Student: What is the starting design, and how does it sit on its target?

Tutor: It is a 69-residue minibinder against an IDEAL domain-containing protein from Lactobacillales. All structures and outcomes here are computed predictions, not laboratory measurements.

Student: The target sequence is: MFQPSLEDKKNFISWFVSNQALKRREALWILNYLLNHELLLKQVHFVERVDCTPKGMWFSTDKAPDESFYFYKSGARFNNPEQAFHDIRLNWKEECYIEMEFEDAYLTMVKFGILEKNPFYEEESSSNEEVHQALTEIQLSVLKQEILTQIDQALEKGNQELFIKLTEQLKELEK

The starting binder is: SFEDLSEDERIQLEEAFQFLLNMAEWGKEAKAKGNGEEFKEMFQFFKSAMAADNEIMKELFELVLELFQ

Which parts meet?

Tutor: The binder's first helix lies against the target's Tyr33, His37 and Trp92. Its second helix sets Met42, Phe45, Phe46 and Met50 on a largely aromatic patch formed by the target's Trp29, Tyr33 and Phe85.

Student: In the first round, would the binder replacement M42W tighten or loosen the grip?

Tutor: Loosen it, the prediction says. Met42 rests against the target's Trp29, whereas the tryptophan variant has no reliable placement. A rigid double ring may fit poorly where a flexible chain sat.

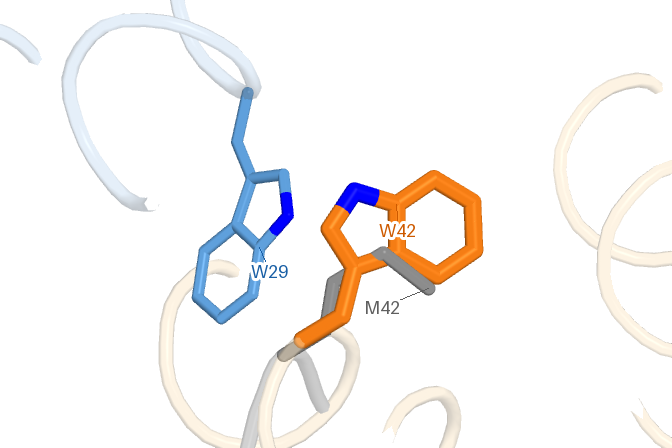
M42W beside the target's Trp29, with the old side chain gray, the new one orange and target residues blue. Here and below, any dashes link polar atoms that lie close in one sampled model; the text goes by what most predictions agree on, which may be fewer bonds.

Student: With Q12F, is binding tightened or loosened?

Tutor: Seemingly neither, as modelled. Gln12 touches and hydrogen-bonds to the target's Trp92. Phenylalanine gives up that bond but also reaches Leu39, Leu40 and Arg89, so the changes may cancel. The starting design stays.

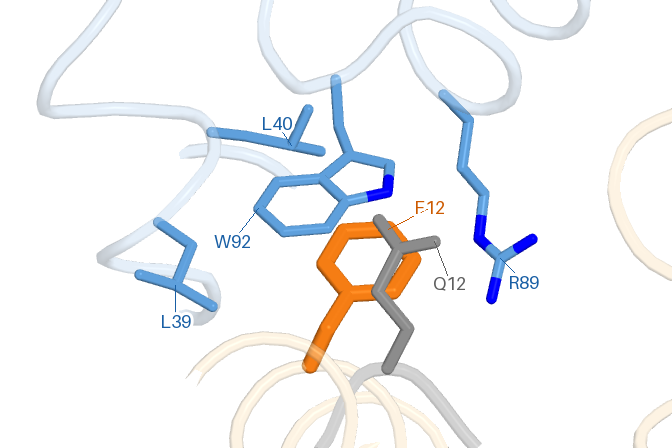
Q12F with the target's Leu39, Leu40, Arg89 and Trp92.

Student: Are D8S, Q12T and F45I together a neutral change?

Tutor: No, they are predicted to be detrimental. Asp8 forms a salt bridge with the target's Lys93, Gln12 bonds to Trp92, and Phe45 spreads across Trp29, Phe85 and their neighbours. With all three shortened, the docking becomes uncertain, and no single replacement can be blamed.

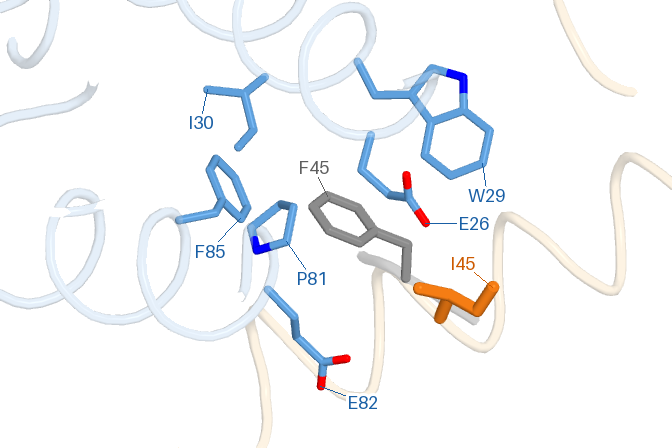
F45I laid onto the earlier pose, with target residues including Trp29 and Phe85.

Student: Would F46M, S48E and D53E tighten or loosen the grip?

Tutor: Loosen it, by prediction, leaving no dependable pose. Phe46 nestles among the target's Trp29, Tyr33 and Phe85, while Ser48 and Asp53 only graze Glu82 and His86. Losing the ring could hurt, as could putting a negative charge near Glu82.

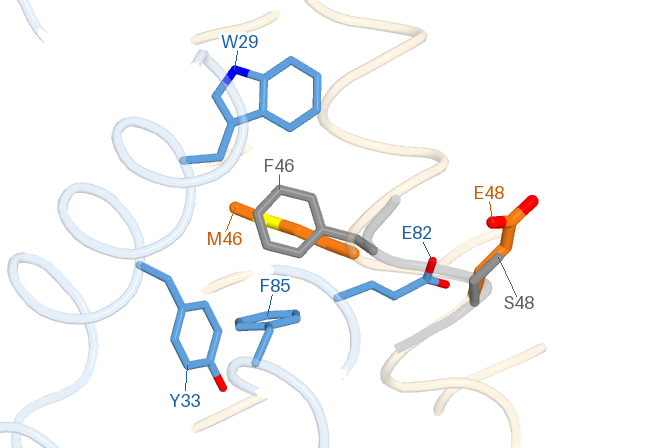
F46M and S48E with the target's Trp29, Tyr33, Glu82 and Phe85.

Student: With F45R alone, is binding tightened or loosened?

Tutor: Loosened, by the look of the prediction. Phe45 covers the target's Glu26, Trp29, Ile30, Pro81, Glu82 and Phe85. Arginine might seem suited to those glutamates, but the variant finds no convincing position. The site probably needs nonpolar coverage more than charge pairing.

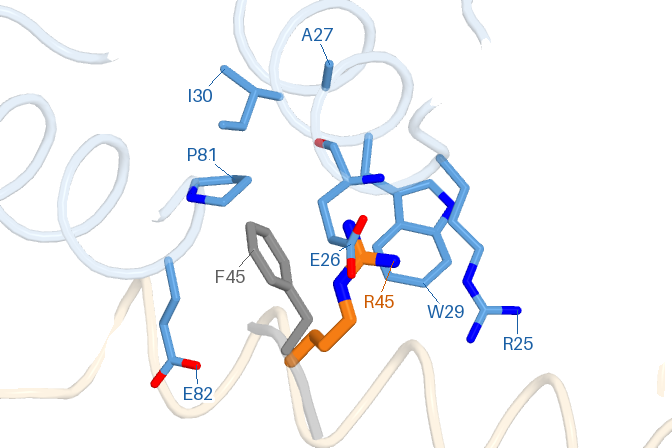
F45R laid onto the earlier pose, with target residues including Glu26, Trp29 and Glu82.

Student: Is combining D8L, E41S and F46M neutral?

Tutor: No, it is computed to be detrimental, and the pose is unresolved. It removes the salt bridges from Asp8 and Glu41 to the target's Lys93 and Arg25, along with the Phe46 ring. Any of these could contribute.

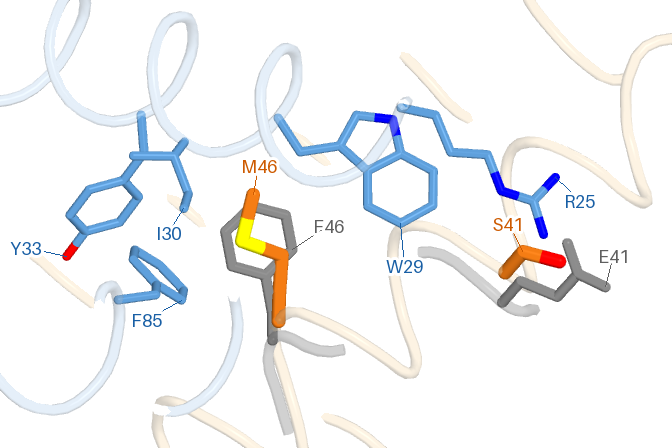
F46M and E41S with target residues including Arg25, Trp29 and Phe85.

Student: Would E15R, E41N and M42Y tighten or loosen the grip?

Tutor: The expected grip is looser, with no trustworthy arrangement. Glu15, against the target's His37, reverses charge, Glu41 loses the charge that pairs with Arg25, and Met42 becomes a ring beside Trp29. The last echoes M42W, though it isn't isolated here.

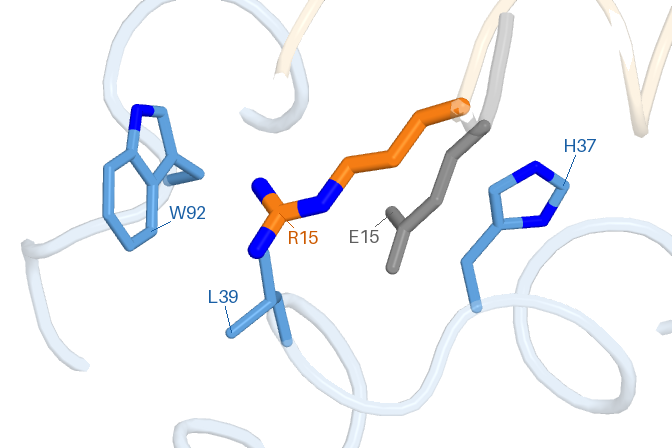
E15R laid onto the earlier pose, with the target's His37, Leu39 and Trp92.

Student: With F46I, is binding tightened or loosened?

Tutor: Loosened, as modelled, and the binder's position becomes doubtful. Isoleucine is still hydrophobic, so that alone seems insufficient. The flat Phe46 ring probably fits the target's Trp29, Tyr33 and Phe85 better than a short, branched chain can.

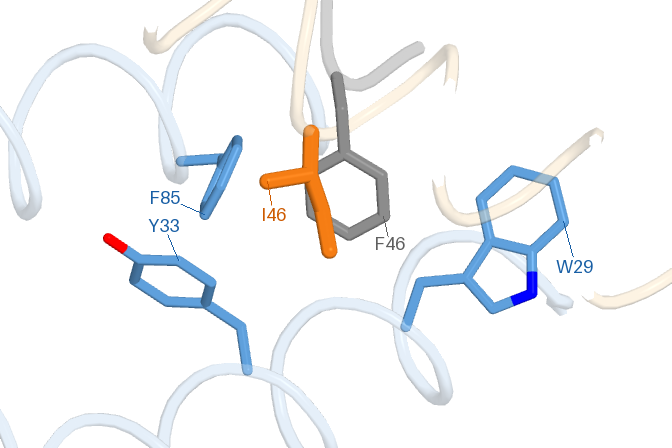
F46I with the target's Trp29, Tyr33 and Phe85.

Student: Are E15Q, S48K and A49L neutral for binding?

Tutor: No, they are predicted to be beneficial, and this becomes the best design so far. Gln15 keeps the target's His37 and adds Leu39. Lys48 forms a salt bridge with Glu82, which serine only skimmed. Leu49 touches Glu82 as well as Phe85, and its backbone hydrogen bond moves from His86 to Arg89. Elsewhere, the binder's Asn22 gains a bond to the target's Asn36, while Phe45 loses some contact. Charge pairing and extra nonpolar surface may both help, but the credit can't be divided.

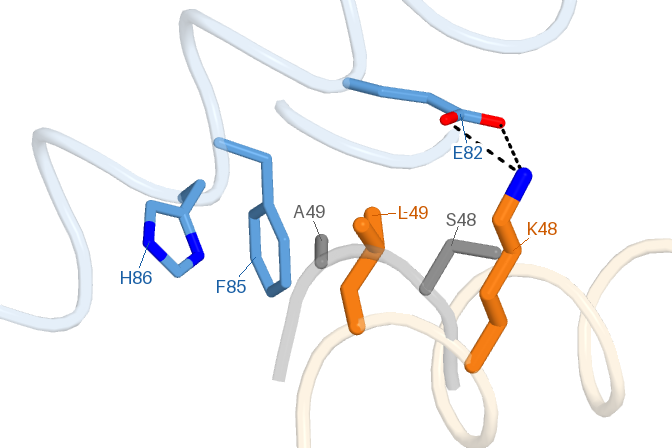
A49L and S48K with the target's Glu82, Phe85 and His86.

Student: On that design, would A16D tighten or loosen the grip?

Tutor: Tighten it greatly, by prediction, so it is carried forward. Ala16 makes no lasting contact. Aspartate hydrogen-bonds to the target's Tyr33 and His37 and forms a salt bridge with Arg89. Its carboxylate apparently finds hydrogen-bond donors and a positive charge that alanine left unused. Nearby, the binder's Gln15 gains a bond to the backbone of the target's Glu38, and Asp8 loses its bridge to Lys93.

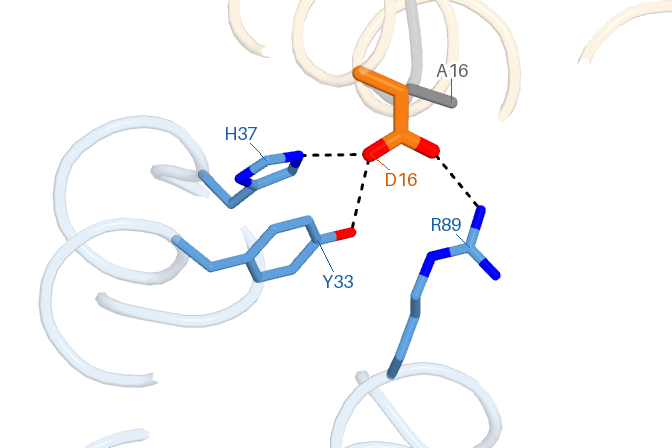
A16D with the target's Tyr33, His37 and Arg89.

Student: With N22K, E41A and F45R, is binding tightened or loosened?

Tutor: Greatly loosened in the prediction, against the best design so far, and no credible pose remains. The replacements remove the side chains that bond to the target's Asn36, pair with Arg25 and cover Trp29 and Phe85. F45R is unfavorable alone, so it probably contributes.

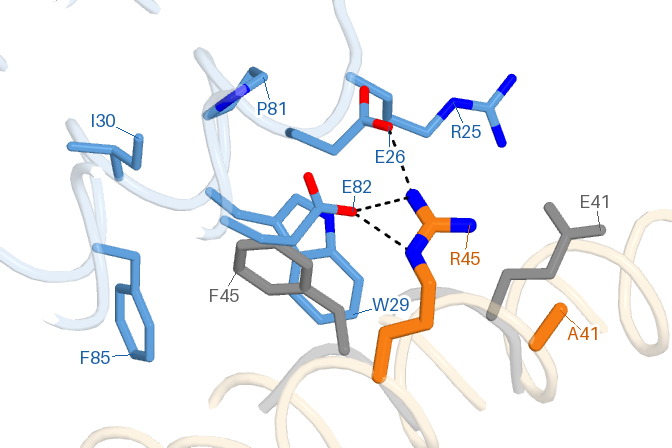
F45R and E41A with target residues including Arg25, Trp29 and Phe85.

Student: Are F19R, E41A and M42F a neutral change?

Tutor: No, they are computed to be highly detrimental, leaving the placement unclear. Phe19 lies against the target's Tyr33, Asn36 and His37, where arginine may fit badly. The bridge to Arg25 also goes, and another ring replaces Met42, so the cause stays ambiguous.

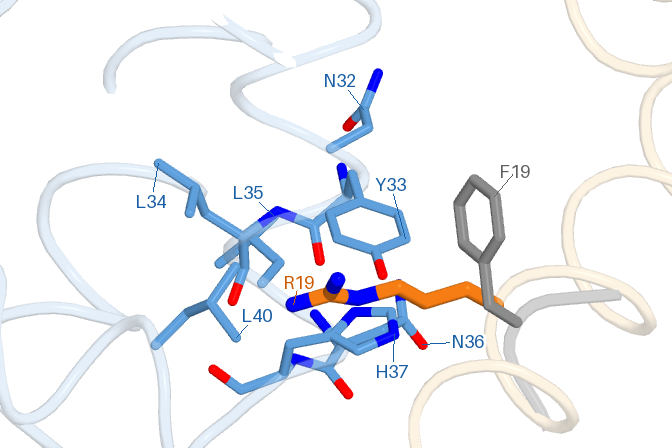
F19R laid onto the earlier pose, with target residues including Tyr33, Asn36 and His37.

Student: Would Q12E, D16P and F46M tighten or loosen the grip?

Tutor: Loosen it sharply, as modelled, with no settled docking. Gln12 now only brushes the target, but Asp16 and Phe46 both engage Tyr33 and its surroundings. Proline cannot reproduce aspartate's bonds and may distort the helix, while methionine lacks the ring.

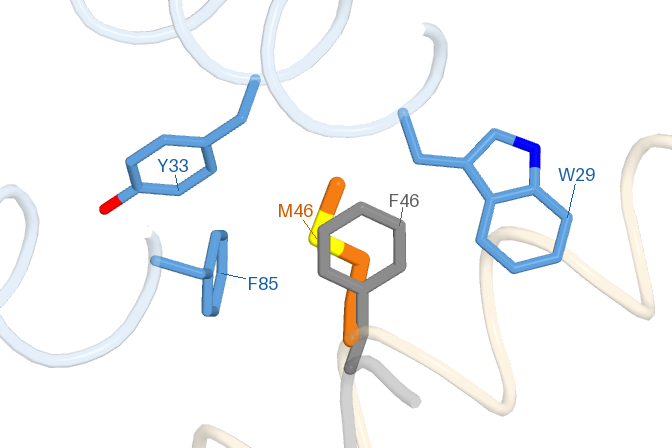
F46M with the target's Trp29, Tyr33 and Phe85.

Student: With Q12T, D16Y and F45L, is binding tightened or loosened?

Tutor: Much loosened, by the look of the prediction, and the pose is uncertain. Beyond changing the lightly engaged Gln12, this removes the charge facing the target's Arg89 and shrinks the side chain over Trp29 and Phe85. Either loss could matter.

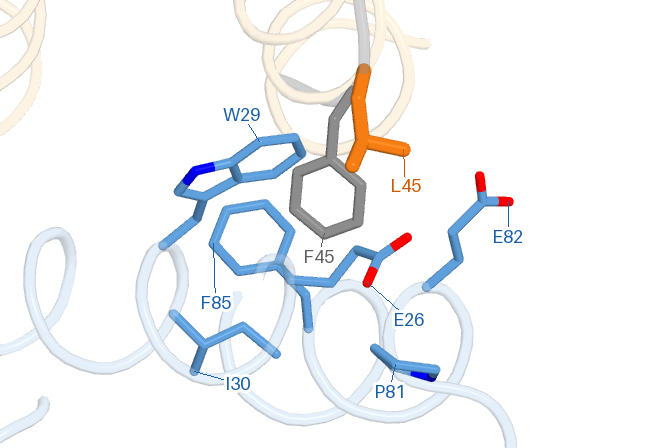
F45L laid onto the earlier pose, with target residues including Trp29, Glu82 and Phe85.

Student: Are Q12F, E41V and L49Y neutral together?

Tutor: No, they are predicted to be beneficial, and they are kept. Phe12 settles against the target's His37, Leu40 and Trp92, which glutamine hardly reached. Val41 trades the Arg25 salt bridge for contact with Trp29. Tyr49 retains leucine's contacts, adds His86 and hydrogen-bonds to Glu82. Broader packing may explain the gain, but none earns individual credit, and Q12F alone looks neutral on the starting design.

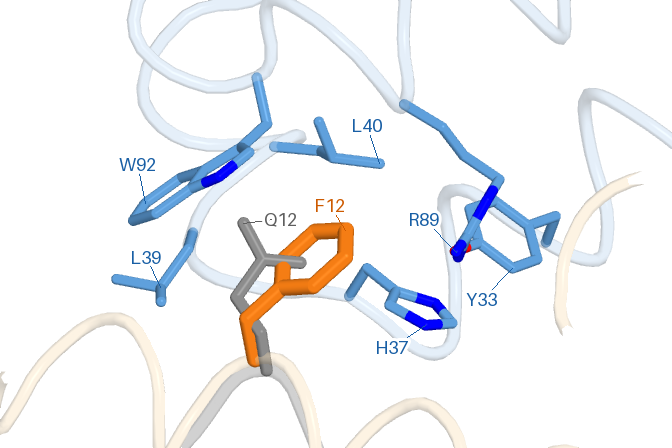
Q12F with target residues including His37, Leu40 and Trp92.

Student: Which design is best overall?

Tutor: That one, with a confidently modelled interface and far better predicted binding than the start. It carries Q12F, E15Q, A16D, E41V, S48K and A49Y.

Its sequence is: SFEDLSEDERIFLEQDFQFLLNMAEWGKEAKAKGNGEEFKVMFQFFKKYMAADNEIMKELFELVLELFQ

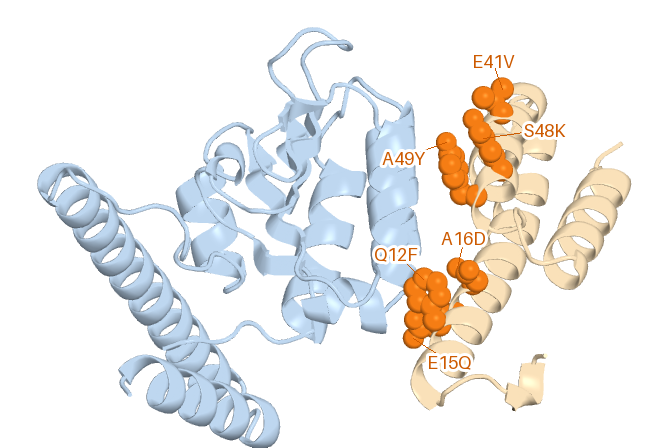
The final complex, with the target pale blue, the binder pale orange and side chains differing from the start as orange spheres.

Student: So what does this target want from a binder?

Tutor: The predictions favor Phe45 and Phe46 over the target's Trp29 and Phe85, with a flexible Met42 alongside. They strongly favor Asp16 facing the target's Tyr33, His37 and Arg89. With support only from combinations, they favor keeping Phe19, and placing Lys48 and Tyr49 by the target's Glu82, phenylalanine at binder position 12, glutamine at 15 and valine at 41. The salt bridges to the target's Arg25 and Lys93 appear dispensable.

They disfavor tryptophan at binder position 42, arginine at 45 and isoleucine at 46. Less certainly, they argue against other rings at 42, giving up the rings at 19, 45 or 46, and replacing Asp16.